Target, a flavin reductase from Micromonospora: MTDGAERPGVRADEHAPTTPGWNCGSCGEEWPCATKRGRLLAEYGGDRAMLSVYLGSCLAAATEDLRTAPVMSLQDRFIGWIPRRR

Starting antibody Fv: VH: EVQLQESGPGLVKPSETLSLTCTVSGDIDSIQYLNWIRQPPGRALEWMGYIMDFGIKAYSLSLRSRITISRDTSKNQYSLRLSSVTAADTAMYYCALLDFKPPNKDYWGQGTTVTVSS VL: DIVLTQSPSSLSASVGDRVTITCRASESLSWYDYSFLHWFQQKPGKAPKLLIYLQDILPSGVPSRFSGSGSGTDFTLTISSLQPEDFATYYCQQVFILPPTFGQGTKLEIK

The predicted pose of the binder on its target:
């Protein structure tokens, strides 16, 4: 909880990832969790391409932390869920 | 709309620490991540690192031992520190937002030149 | 690190010409239907400006004469009818694998 965190203890409705495990700090599901996914889609207002850029940056960080996971599995988890209606 | 402005000393002595600030006009909490990018005179752009909205940082491998990026939401600011500078660190330094929610625009500061010289 | 090699390093062209700039990556940048490559324009003394993101998507406000294409390791920026204001240096950037590296740049001079 203390390493890498700027301010510990803020976790209620944030749905931010914990590191190095990359589980949601609010709900415990794999990040990005269902709640976070819904918020990201709303925040990006249908611009799923720019959402993919953000989540690609997260994937890059997660790949260093989640070294035992297959790369394709992480790619599916972070980016593959984004709807393709562009 | 968001505006970015880099600030800091234009001259830094070798072996000292370069410290820059990127000031955000607008809601810093809406920013997903902020990049620092530099450009040595007459040369290509070089990504240095970023800090994400949840505090995770990534740094270029060549700079990782010398660089720290931080965020202070209470001051609408991001900071860059680069220790043990040499002449090779002479460059134009930019902060940039390359992850925009609508209206889907990149934002760059005007840049600040840092010269490393005795 | 993924190395991006742009071709040509510089070129001169006339107003109205069709100009093509290429960017070759040392590893594939494509995953599903995304290619994690951006194009930037930089005029002398100015900050860079995004022209194309994710290989072929044009941000609002960028003229339609700019387009991107490609996949895998080979990407192209095309200017369909060169204008005097297109004098600049163009950079590709990959954002697939850290560090998000830039190409060495292509300087476009207009004659």
């Amino acid at each position: 909880m203390t390493d890498g965190a700027e301010r510990p203890g803020v976790r209620a409705d944030e749905h931010a990832p914990t590191t190095p495990g990359w589980n949601c700090g609010s709900c415990g599901e794999e990040w990005p969790c269902a709640t976070k996914r819904g918020r990201l889609l709303a925040e990006y207002g249908g611009d799923r391409a720019m959402l993919s850029v953000y989540l690609g940056s997260c994937l890059a960080a997660a790949t260093e932390d989640l070294r035992t996971a297959p790369v394709m599995s992480l790619q599916d988890r972070f980016i593959g869920w984004i709807p393709r209606r562009r | 709309e968001v505006q970015l402005q880099e600030s800091g000393p234009g001259l830094v002595k070798p072996s000292e620490t370069l410290s820059l600030t990127c000031t955000v006009s607008g809601d810093i909490d809406s920013i997903q991540y902020l990049n620092w990018i530099r450009q040595p005179p007459g040369r290509a752009l070089e990504w240095m690192g970023y800090i994400m909205d949840f505090g995770i940082k990534a740094y270029s491998l060549s700079l990782r031992s010398r660089i720290t990026i931080s965020r202070d939401t209470s001051k609408n600011q991001y900071s860059l520190r680069l220790s043990s500078v040499t002449a090779a660190d002479t460059a134009m330094y930019y902060c940039a937002l390359l992850d925009f929610k609508p209206p889907n625009k990149d934002y760059w500061g005007q840049g600040t030149t840092v010269t490393v010289s005795s | 690190d993924i190395v991006l090699t742009q071709s040509p390093s510089s070129l001169s062209a006339s107003v109205g010409d069709r100009v093509t700039i290429t960017c070759r990556a040392s590893e594939s940048l494509s995953w599903y239907d995304y290619s994690f490559l951006h194009w930037f324009q930089q005029k002398p003394g100015k900050a860079p400006k995004l022209l194309i993101y994710l290989q072929d998507i044009l941000p609002s406000g960028v003229p339609s004469r700019f387009s991107g294409s490609g996949s895998g390791t080979d990407f192209t920026l095309t200017i369909s009818s060169l204008q005097p204001e297109d004098f600049a240096t163009y950079y590709c950037q990959q954002v697939f694998i850290l560090p998000p590296t830039f190409g060495q740049g292509t300087k476009l001079e207009i004659k």

All structures and binding outcomes here were predicted by computer, and none was measured. Binder residues carry H: or L: for the heavy or light chain, and target residues have no prefix. Numbering is sequential along each chain.

The site was largely helical. H:Gln32, H:Tyr33 and H:Asp53 gathered around Tyr54, H:Lys101 paired with Glu43, and H:Phe54 lay against the loop residues Pro17, Trp22 and Trp31. The light chain covered Ala49, Met50, Ser52 and Val53 and reached Arg84. Each candidate was compared with the reference, the best design up to that point.

## Candidate 1

L:tyrosine 32 to lysine with L:tyrosine 53 to aspartate was classed as strongly reducing predicted affinity. L:Tyr32 had hydrogen-bonded to Asp76, and the framework residue L:Tyr53 had rested on Met50. The candidate could not be placed reliably, so its contacts were unknown. A carboxylate beside methionine may have been costly, but the two effects were not separated.

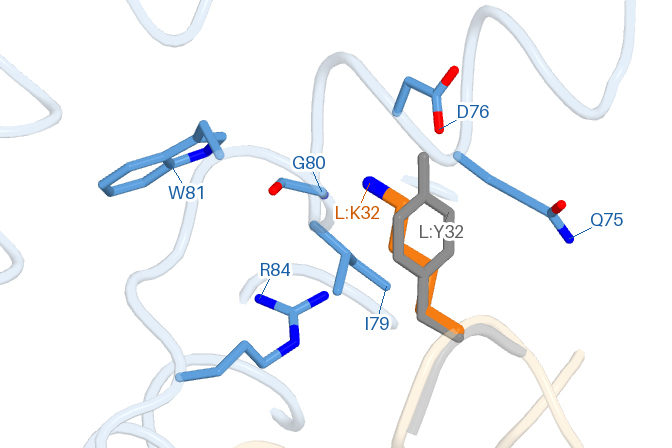
L:tyrosine 32 to lysine, overlaid on the earlier pose near Asp76 and Arg84, with the old side chain gray, the new one orange and target residues blue. Throughout, dashed lines are the polar contacts of just the one model drawn; the description keeps to bonds found in a majority of the models.

## Candidate 2

With H:phenylalanine 54 to proline and L:leucine 98 to isoleucine, the binder was predicted to hold the target more loosely. H:Phe54 had contacted Pro17, Trp22, Trp31 and Cys58, while L:Leu98 had met Ala60. No dependable pose emerged. Proline presumably could not cover the same surface as an aromatic ring and may have distorted CDR-H2.

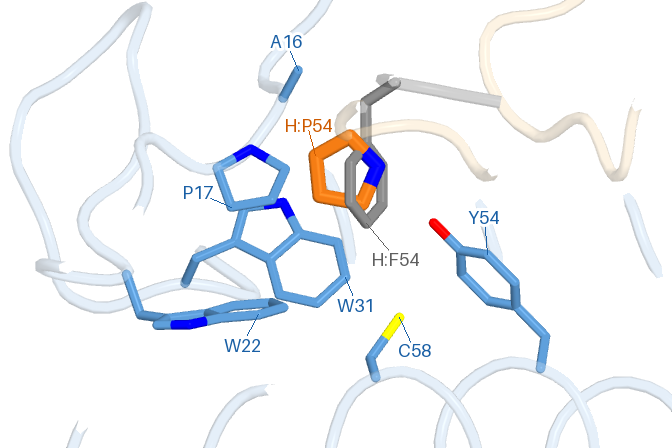
H:phenylalanine 54 to proline, beside Pro17, Trp22 and Trp31.

## Candidate 3

Relative to the reference, L:tyrosine 34 to leucine with L:phenylalanine 96 to leucine seemed to leave modelled complex formation unaffected. L:Tyr34 had leaned on Ser52, which leucine only grazed, and position L:96 had no lasting target contact in either form. Neither ring appeared essential. The starting design remained the reference.

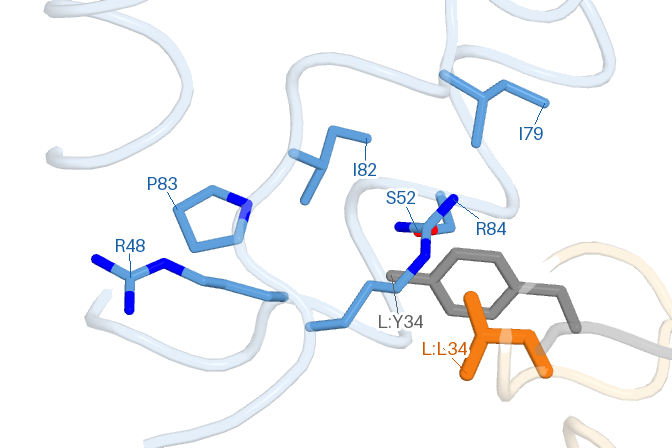
L:tyrosine 34 to leucine, near Arg48 and Ser52.

## Candidate 4

L:tyrosine 32 to asparagine with L:leucine 98 to histidine probably bound better, according to the prediction, and both were carried forward. In CDR-L1, L:Asn32 hydrogen-bonded to Arg84, whereas tyrosine had bonded to Asp76. L:His98 kept the contact with Ala60, and H:Gln32 and H:Met52 gained interactions with Tyr54. An amide oxygen is a good partner for arginine, although either substitution could have supplied the benefit.

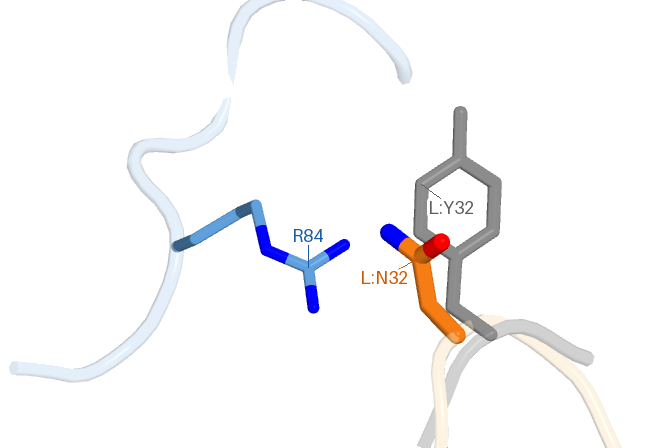
L:tyrosine 32 to asparagine beside Arg84, with the earlier binder overlaid on the candidate's pose.

## Candidate 5

L:tyrosine 34 to phenylalanine with L:proline 100 to tryptophan was classed as neutral for predicted affinity. L:Phe34 kept Ala49 but lost Arg85. L:Trp100 reached Val53, where proline had made no consistent contact. Elsewhere, L:His38 left Met50, so gains and losses may have cancelled. The pair was not retained.

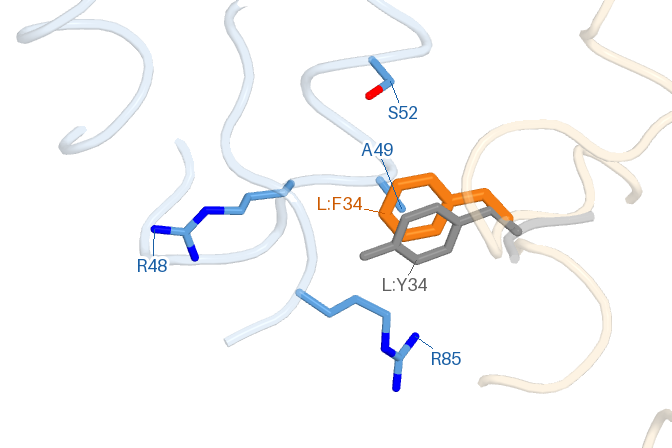
L:tyrosine 34 to phenylalanine, near Ala49 and Arg85.

## Candidate 6

Once H:glutamine 32 to asparagine and H:lysine 101 to serine were introduced, the binder was expected to bind more loosely. H:Gln32 had hydrogen-bonded to Glu43 and Tyr54, but asparagine, one methylene shorter, made no stable contact. H:Ser101 still met Tyr44 but could not replace the salt bridge to Glu43. Lost reach and lost charge were both plausible causes.

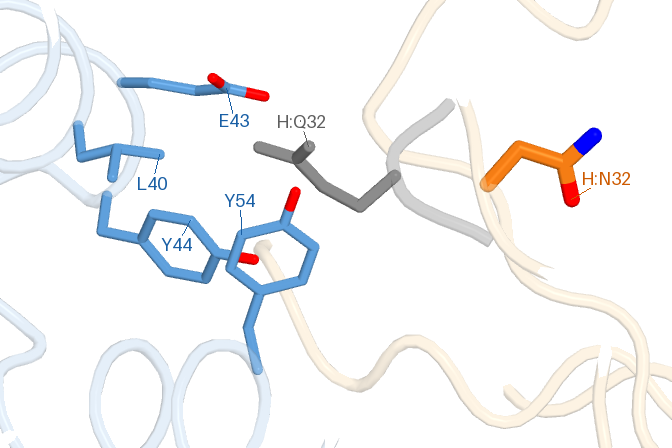
H:glutamine 32 to asparagine, facing Glu43, Tyr44 and Tyr54.

## Candidate 7

H:isoleucine 56 to methionine with L:leucine 54 to methionine seemed to disfavor complex formation in the model. H:Met56 kept Thr19 and Trp22, while L:Met54 kept Ala49 and exchanged Met50 for Val53. The hydrogen bond from H:Tyr50 to Ser57 disappeared. Flexible methionines may have held these surfaces less firmly than the branched side chains had.

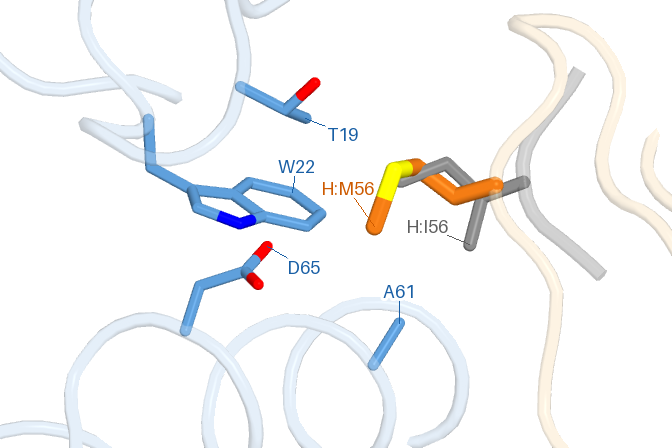
H:isoleucine 56 to methionine, beside Thr19 and Trp22.

## Candidate 8

H:lysine 101 to histidine with L:tyrosine 34 to isoleucine was predicted to bind far worse than the reference. Histidine, mostly uncharged at neutral pH, touched Glu43 and Tyr44 without the salt bridge. L:Ile34 gave up Ala49 and Arg85 and only brushed Ser52. H:Gln32 and H:Tyr50 also lost hydrogen bonds. Since L:34 had tolerated other residues, the missing charge was the likelier cause, though it was not tested alone.

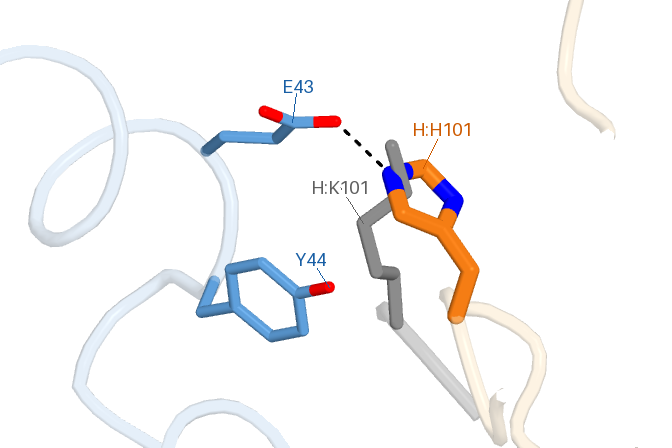
H:lysine 101 to histidine, beside Glu43 and Tyr44.

## Candidate 9

H:phenylalanine 54 to tyrosine with L:proline 100 to tryptophan was classed as enhancing predicted affinity, and became the reference. H:Tyr54 kept Pro17 and Trp31, traded Trp22 and Cys58 for Ala16, and hydrogen-bonded to Lys36. L:Trp100 again reached Val53, and H:Tyr33 gained a bond to Ser57. The tryptophan had been part of a neutral pair in candidate 5, which pointed tentatively to the new hydroxyl, suited to a nonpolar patch with a lysine at its edge.

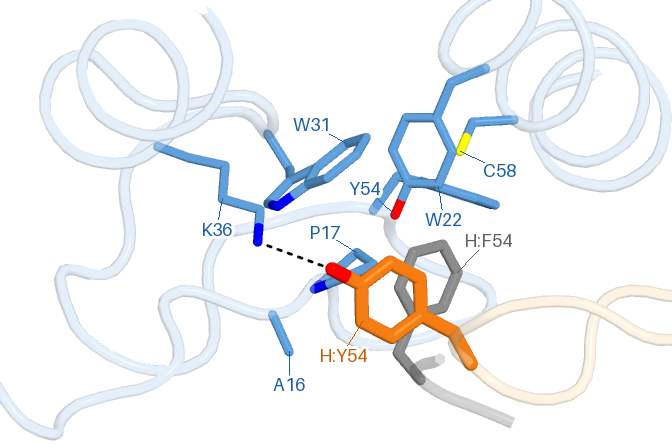
H:phenylalanine 54 to tyrosine, among Ala16, Pro17, Trp31 and Lys36.

## Candidate 10

With H:aspartate 53 to methionine and H:isoleucine 56 to tyrosine, computed binding became much looser. H:Asp53 had hydrogen-bonded to Tyr54, which methionine scarcely reached. H:Tyr56 kept Ala61 and bonded to Glu64 but abandoned Trp22 and Cys58, while H:Tyr33 lost Ser57. The new bond apparently could not offset these losses.

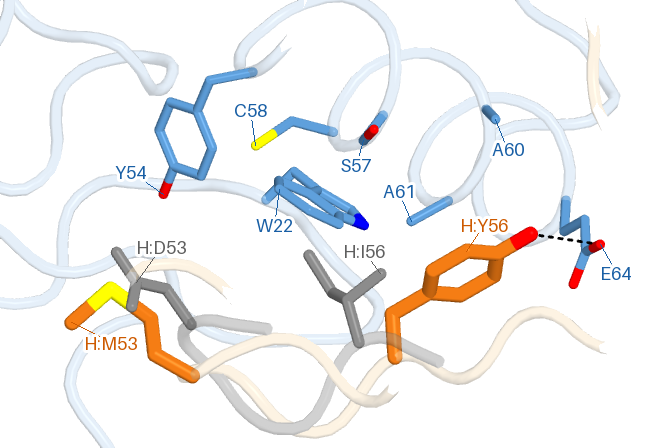
H:isoleucine 56 to tyrosine and H:aspartate 53 to methionine, with Trp22, Tyr54, Ala61 and Glu64.

## Candidate 11

L:aspartate 33 to arginine with L:tyrosine 53 to phenylalanine seemed to make no difference to predicted complex formation. Both residues at L:33 merely skimmed Arg85, which may explain why charge reversal was tolerated. L:Phe53 rested on Met50 as tyrosine had, suggesting that the hydroxyl was dispensable. The reference stayed unchanged.

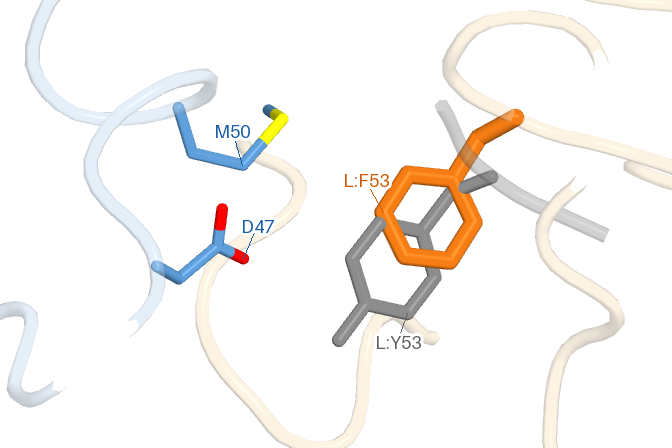
L:tyrosine 53 to phenylalanine, near Asp47 and Met50.

## Candidate 12

H:phenylalanine 100 to leucine with L:phenylalanine 96 to leucine probably bound better, as modelled, and both were kept. In CDR-H3, H:Phe100 had touched only Met50, whereas leucine nestled among Tyr44, Met50, Val53 and Tyr54. The smaller, branched side chain appeared to fit this hydrophobic surface better than a flat ring. Position L:96 still made no persistent target contact, although an indirect contribution remained possible.

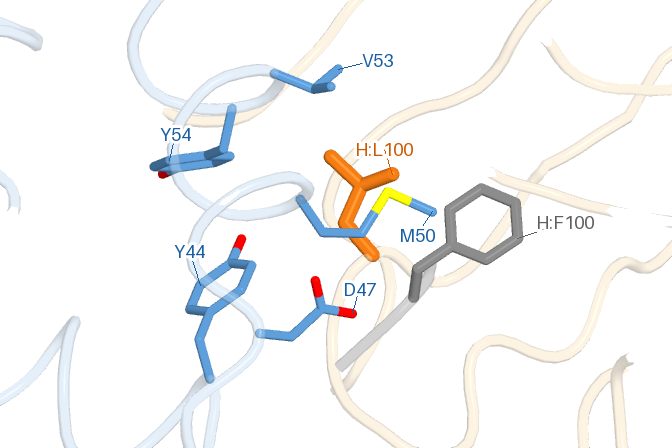
H:phenylalanine 100 to leucine, among Tyr44, Met50, Val53 and Tyr54.

## Candidate 13

H:methionine 52 to proline with L:aspartate 33 to glutamate was classed as sharply lowering predicted affinity. H:Met52 had lain against Tyr54 and Ser57, and proline engaged neither. L:Asp33 formed a salt bridge with Arg84 in this reference, but glutamate made only glancing contact. The pose shifted and H:Tyr33 lost its bonds to Val53 and Ser57, perhaps because proline reshaped CDR-H2.

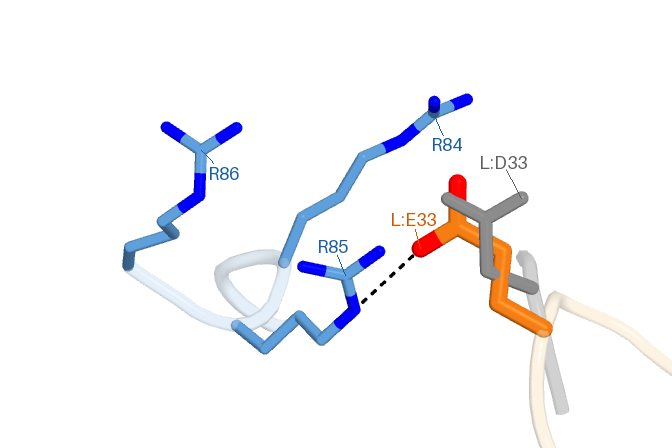
L:aspartate 33 to glutamate, near Arg84, Arg85 and Arg86.

## Candidate 14

After H:aspartate 53 to tyrosine and H:tyrosine 54 to isoleucine, the binder was predicted to bind far more loosely. H:Tyr53 lost the aspartate's hold on target Tyr54. H:Ile54 retained only Pro17, giving up Ala16, Trp31 and the Lys36 bond. H:Leu100 also lost Tyr44 and Val53, suggesting that the disturbance spread beyond CDR-H2.

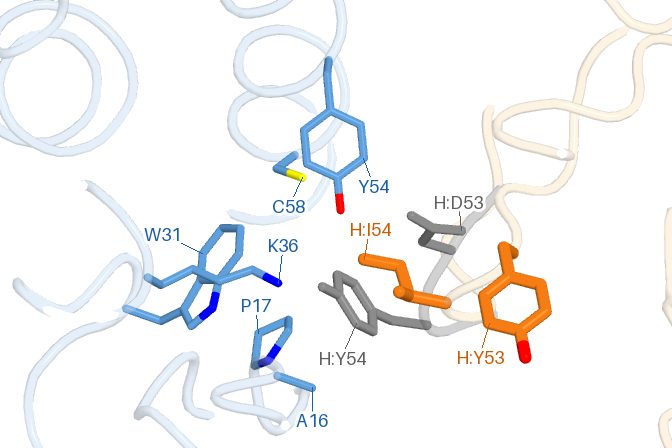
H:tyrosine 54 to isoleucine and H:aspartate 53 to tyrosine, with target Pro17, Trp31, Lys36 and Tyr54.

## Candidate 15

Relative to the reference, H:proline 102 to valine with L:aspartate 33 to glutamate seemed to leave computed complex formation unchanged, and neither was kept. The proline's contact with Tyr44 and the aspartate's salt bridge to Arg84 both vanished, while H:Asp99 and H:Pro103 gained Met50, possibly in compensation. Tolerance of L:Glu33 here implicated H:Pro52 in the result of candidate 13.

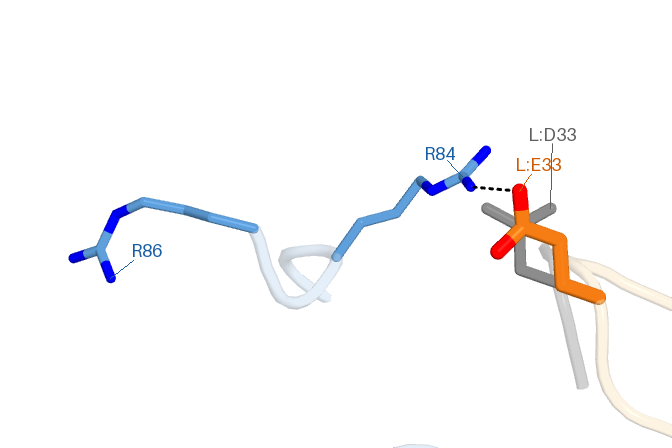
L:aspartate 33 to glutamate, beside Arg84 and Arg86.

## Candidate 16

H:aspartate 53 to valine with L:asparagine 32 to glutamate was expected to bind far worse. Valine could not reproduce the hydrogen bond to Tyr54 and hardly touched it. L:Glu32 replaced a hydrogen bond to Arg84 with a salt bridge, but H:Ile56 and H:Leu100 lost some packing. Removal of H:Asp53 had again accompanied a large decline, which suggested a need for its short, polar side chain.

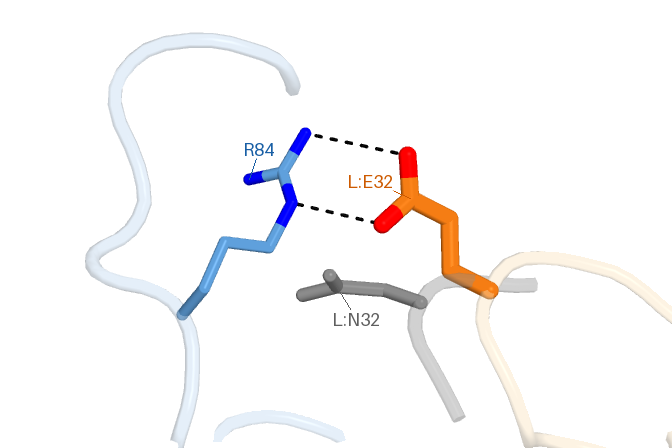
L:asparagine 32 to glutamate, beside Arg84.

## Candidate 17

H:tyrosine 33 to valine with H:methionine 52 to asparagine was classed as reducing predicted affinity. H:Tyr33 had hydrogen-bonded to Ser57 and the backbone of Val53, which a valine side chain cannot do. H:Asn52 bonded to Ser57 but gave up methionine's packing on Tyr54, and H:Tyr50 lost its own Ser57 bond. The smaller pair probably covered the helix less well.

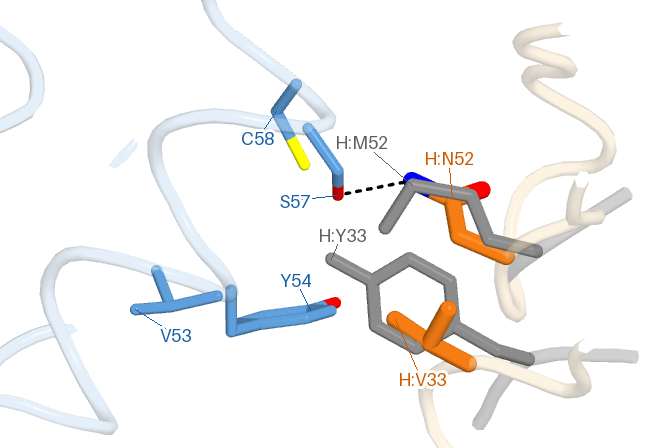
H:methionine 52 to asparagine and H:tyrosine 33 to valine, facing Val53, Tyr54 and Ser57.

## Candidate 18

With H:lysine 101 to asparagine and L:phenylalanine 36 to tryptophan, modelled binding was much looser. H:Asn101 kept Tyr44 but replaced the Glu43 salt bridge with a bond to that residue's backbone. L:Trp36 met Ala49, Ser52 and Val53 as phenylalanine had, yet H:Leu100 lost Tyr44, Met50 and Val53. Lost charge, crowding by the larger ring, or both could have been responsible.

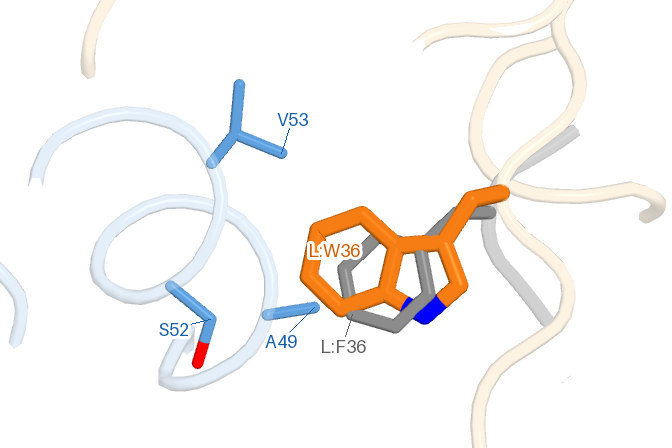
L:phenylalanine 36 to tryptophan, against Ala49, Ser52 and Val53.

## The resulting design

Candidate 12 was the best overall: VH: EVQLQESGPGLVKPSETLSLTCTVSGDIDSIQYLNWIRQPPGRALEWMGYIMDYGIKAYSLSLRSRITISRDTSKNQYSLRLSSVTAADTAMYYCALLDLKPPNKDYWGQGTTVTVSS VL: DIVLTQSPSSLSASVGDRVTITCRASESLSWNDYSFLHWFQQKPGKAPKLLIYLQDILPSGVPSRFSGSGSGTDFTLTISSLQPEDFATYYCQQVLIHPWTFGQGTKLEIK

It was predicted to bind far better than the starting design, with a confidently modelled interface. It carried L:Asn32 and L:His98 from candidate 4, H:Tyr54 and L:Trp100 from candidate 9, and its own H:Leu100 and L:Leu96.

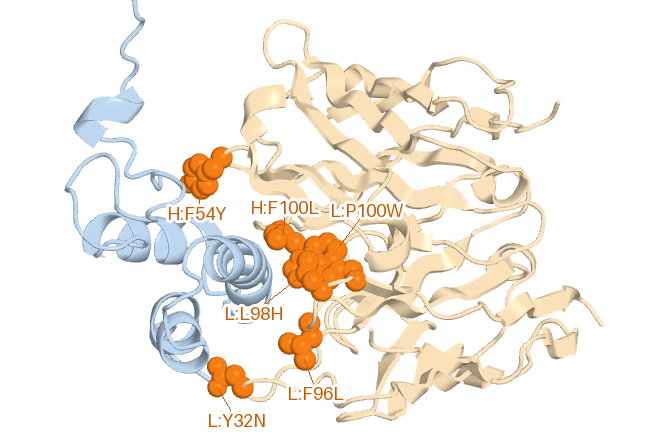
The final complex, with the target pale blue, the binder pale orange and side chains that differ from the start as orange spheres.

## What the target preferred

Because substitutions came in pairs, preferences at single positions remained inferences. On the helical face, the predictions favored a compact hydrophobic leucine at H:100 among Tyr44, Met50, Val53 and Tyr54, with methionine at H:52 covering Tyr54 and Ser57. Around these they favored polar groups of suitable reach: aspartate at H:53 for Tyr54, tyrosine at H:33 for Ser57, glutamine at H:32 for Tyr44, and a positive lysine at H:101 for Glu43.

Toward the target's loops, they favored tyrosine at H:54, offering a ring to Pro17 and Trp31 and a hydroxyl to Lys36, with branched isoleucine at H:56. The preferred light chain placed L:Asn32 at Arg84, L:His98 at Ala60 and L:Trp100 at Val53, while L:33, L:34 and H:102 tolerated some variation.

The predictions argued against proline at H:52 or H:54, hydrophobic replacements for H:Asp53, loss of the charge at H:101, and loss of the rings at H:33, H:54 or L:53. A new hydrogen bond or salt bridge elsewhere did not rescue candidates that gave up these features.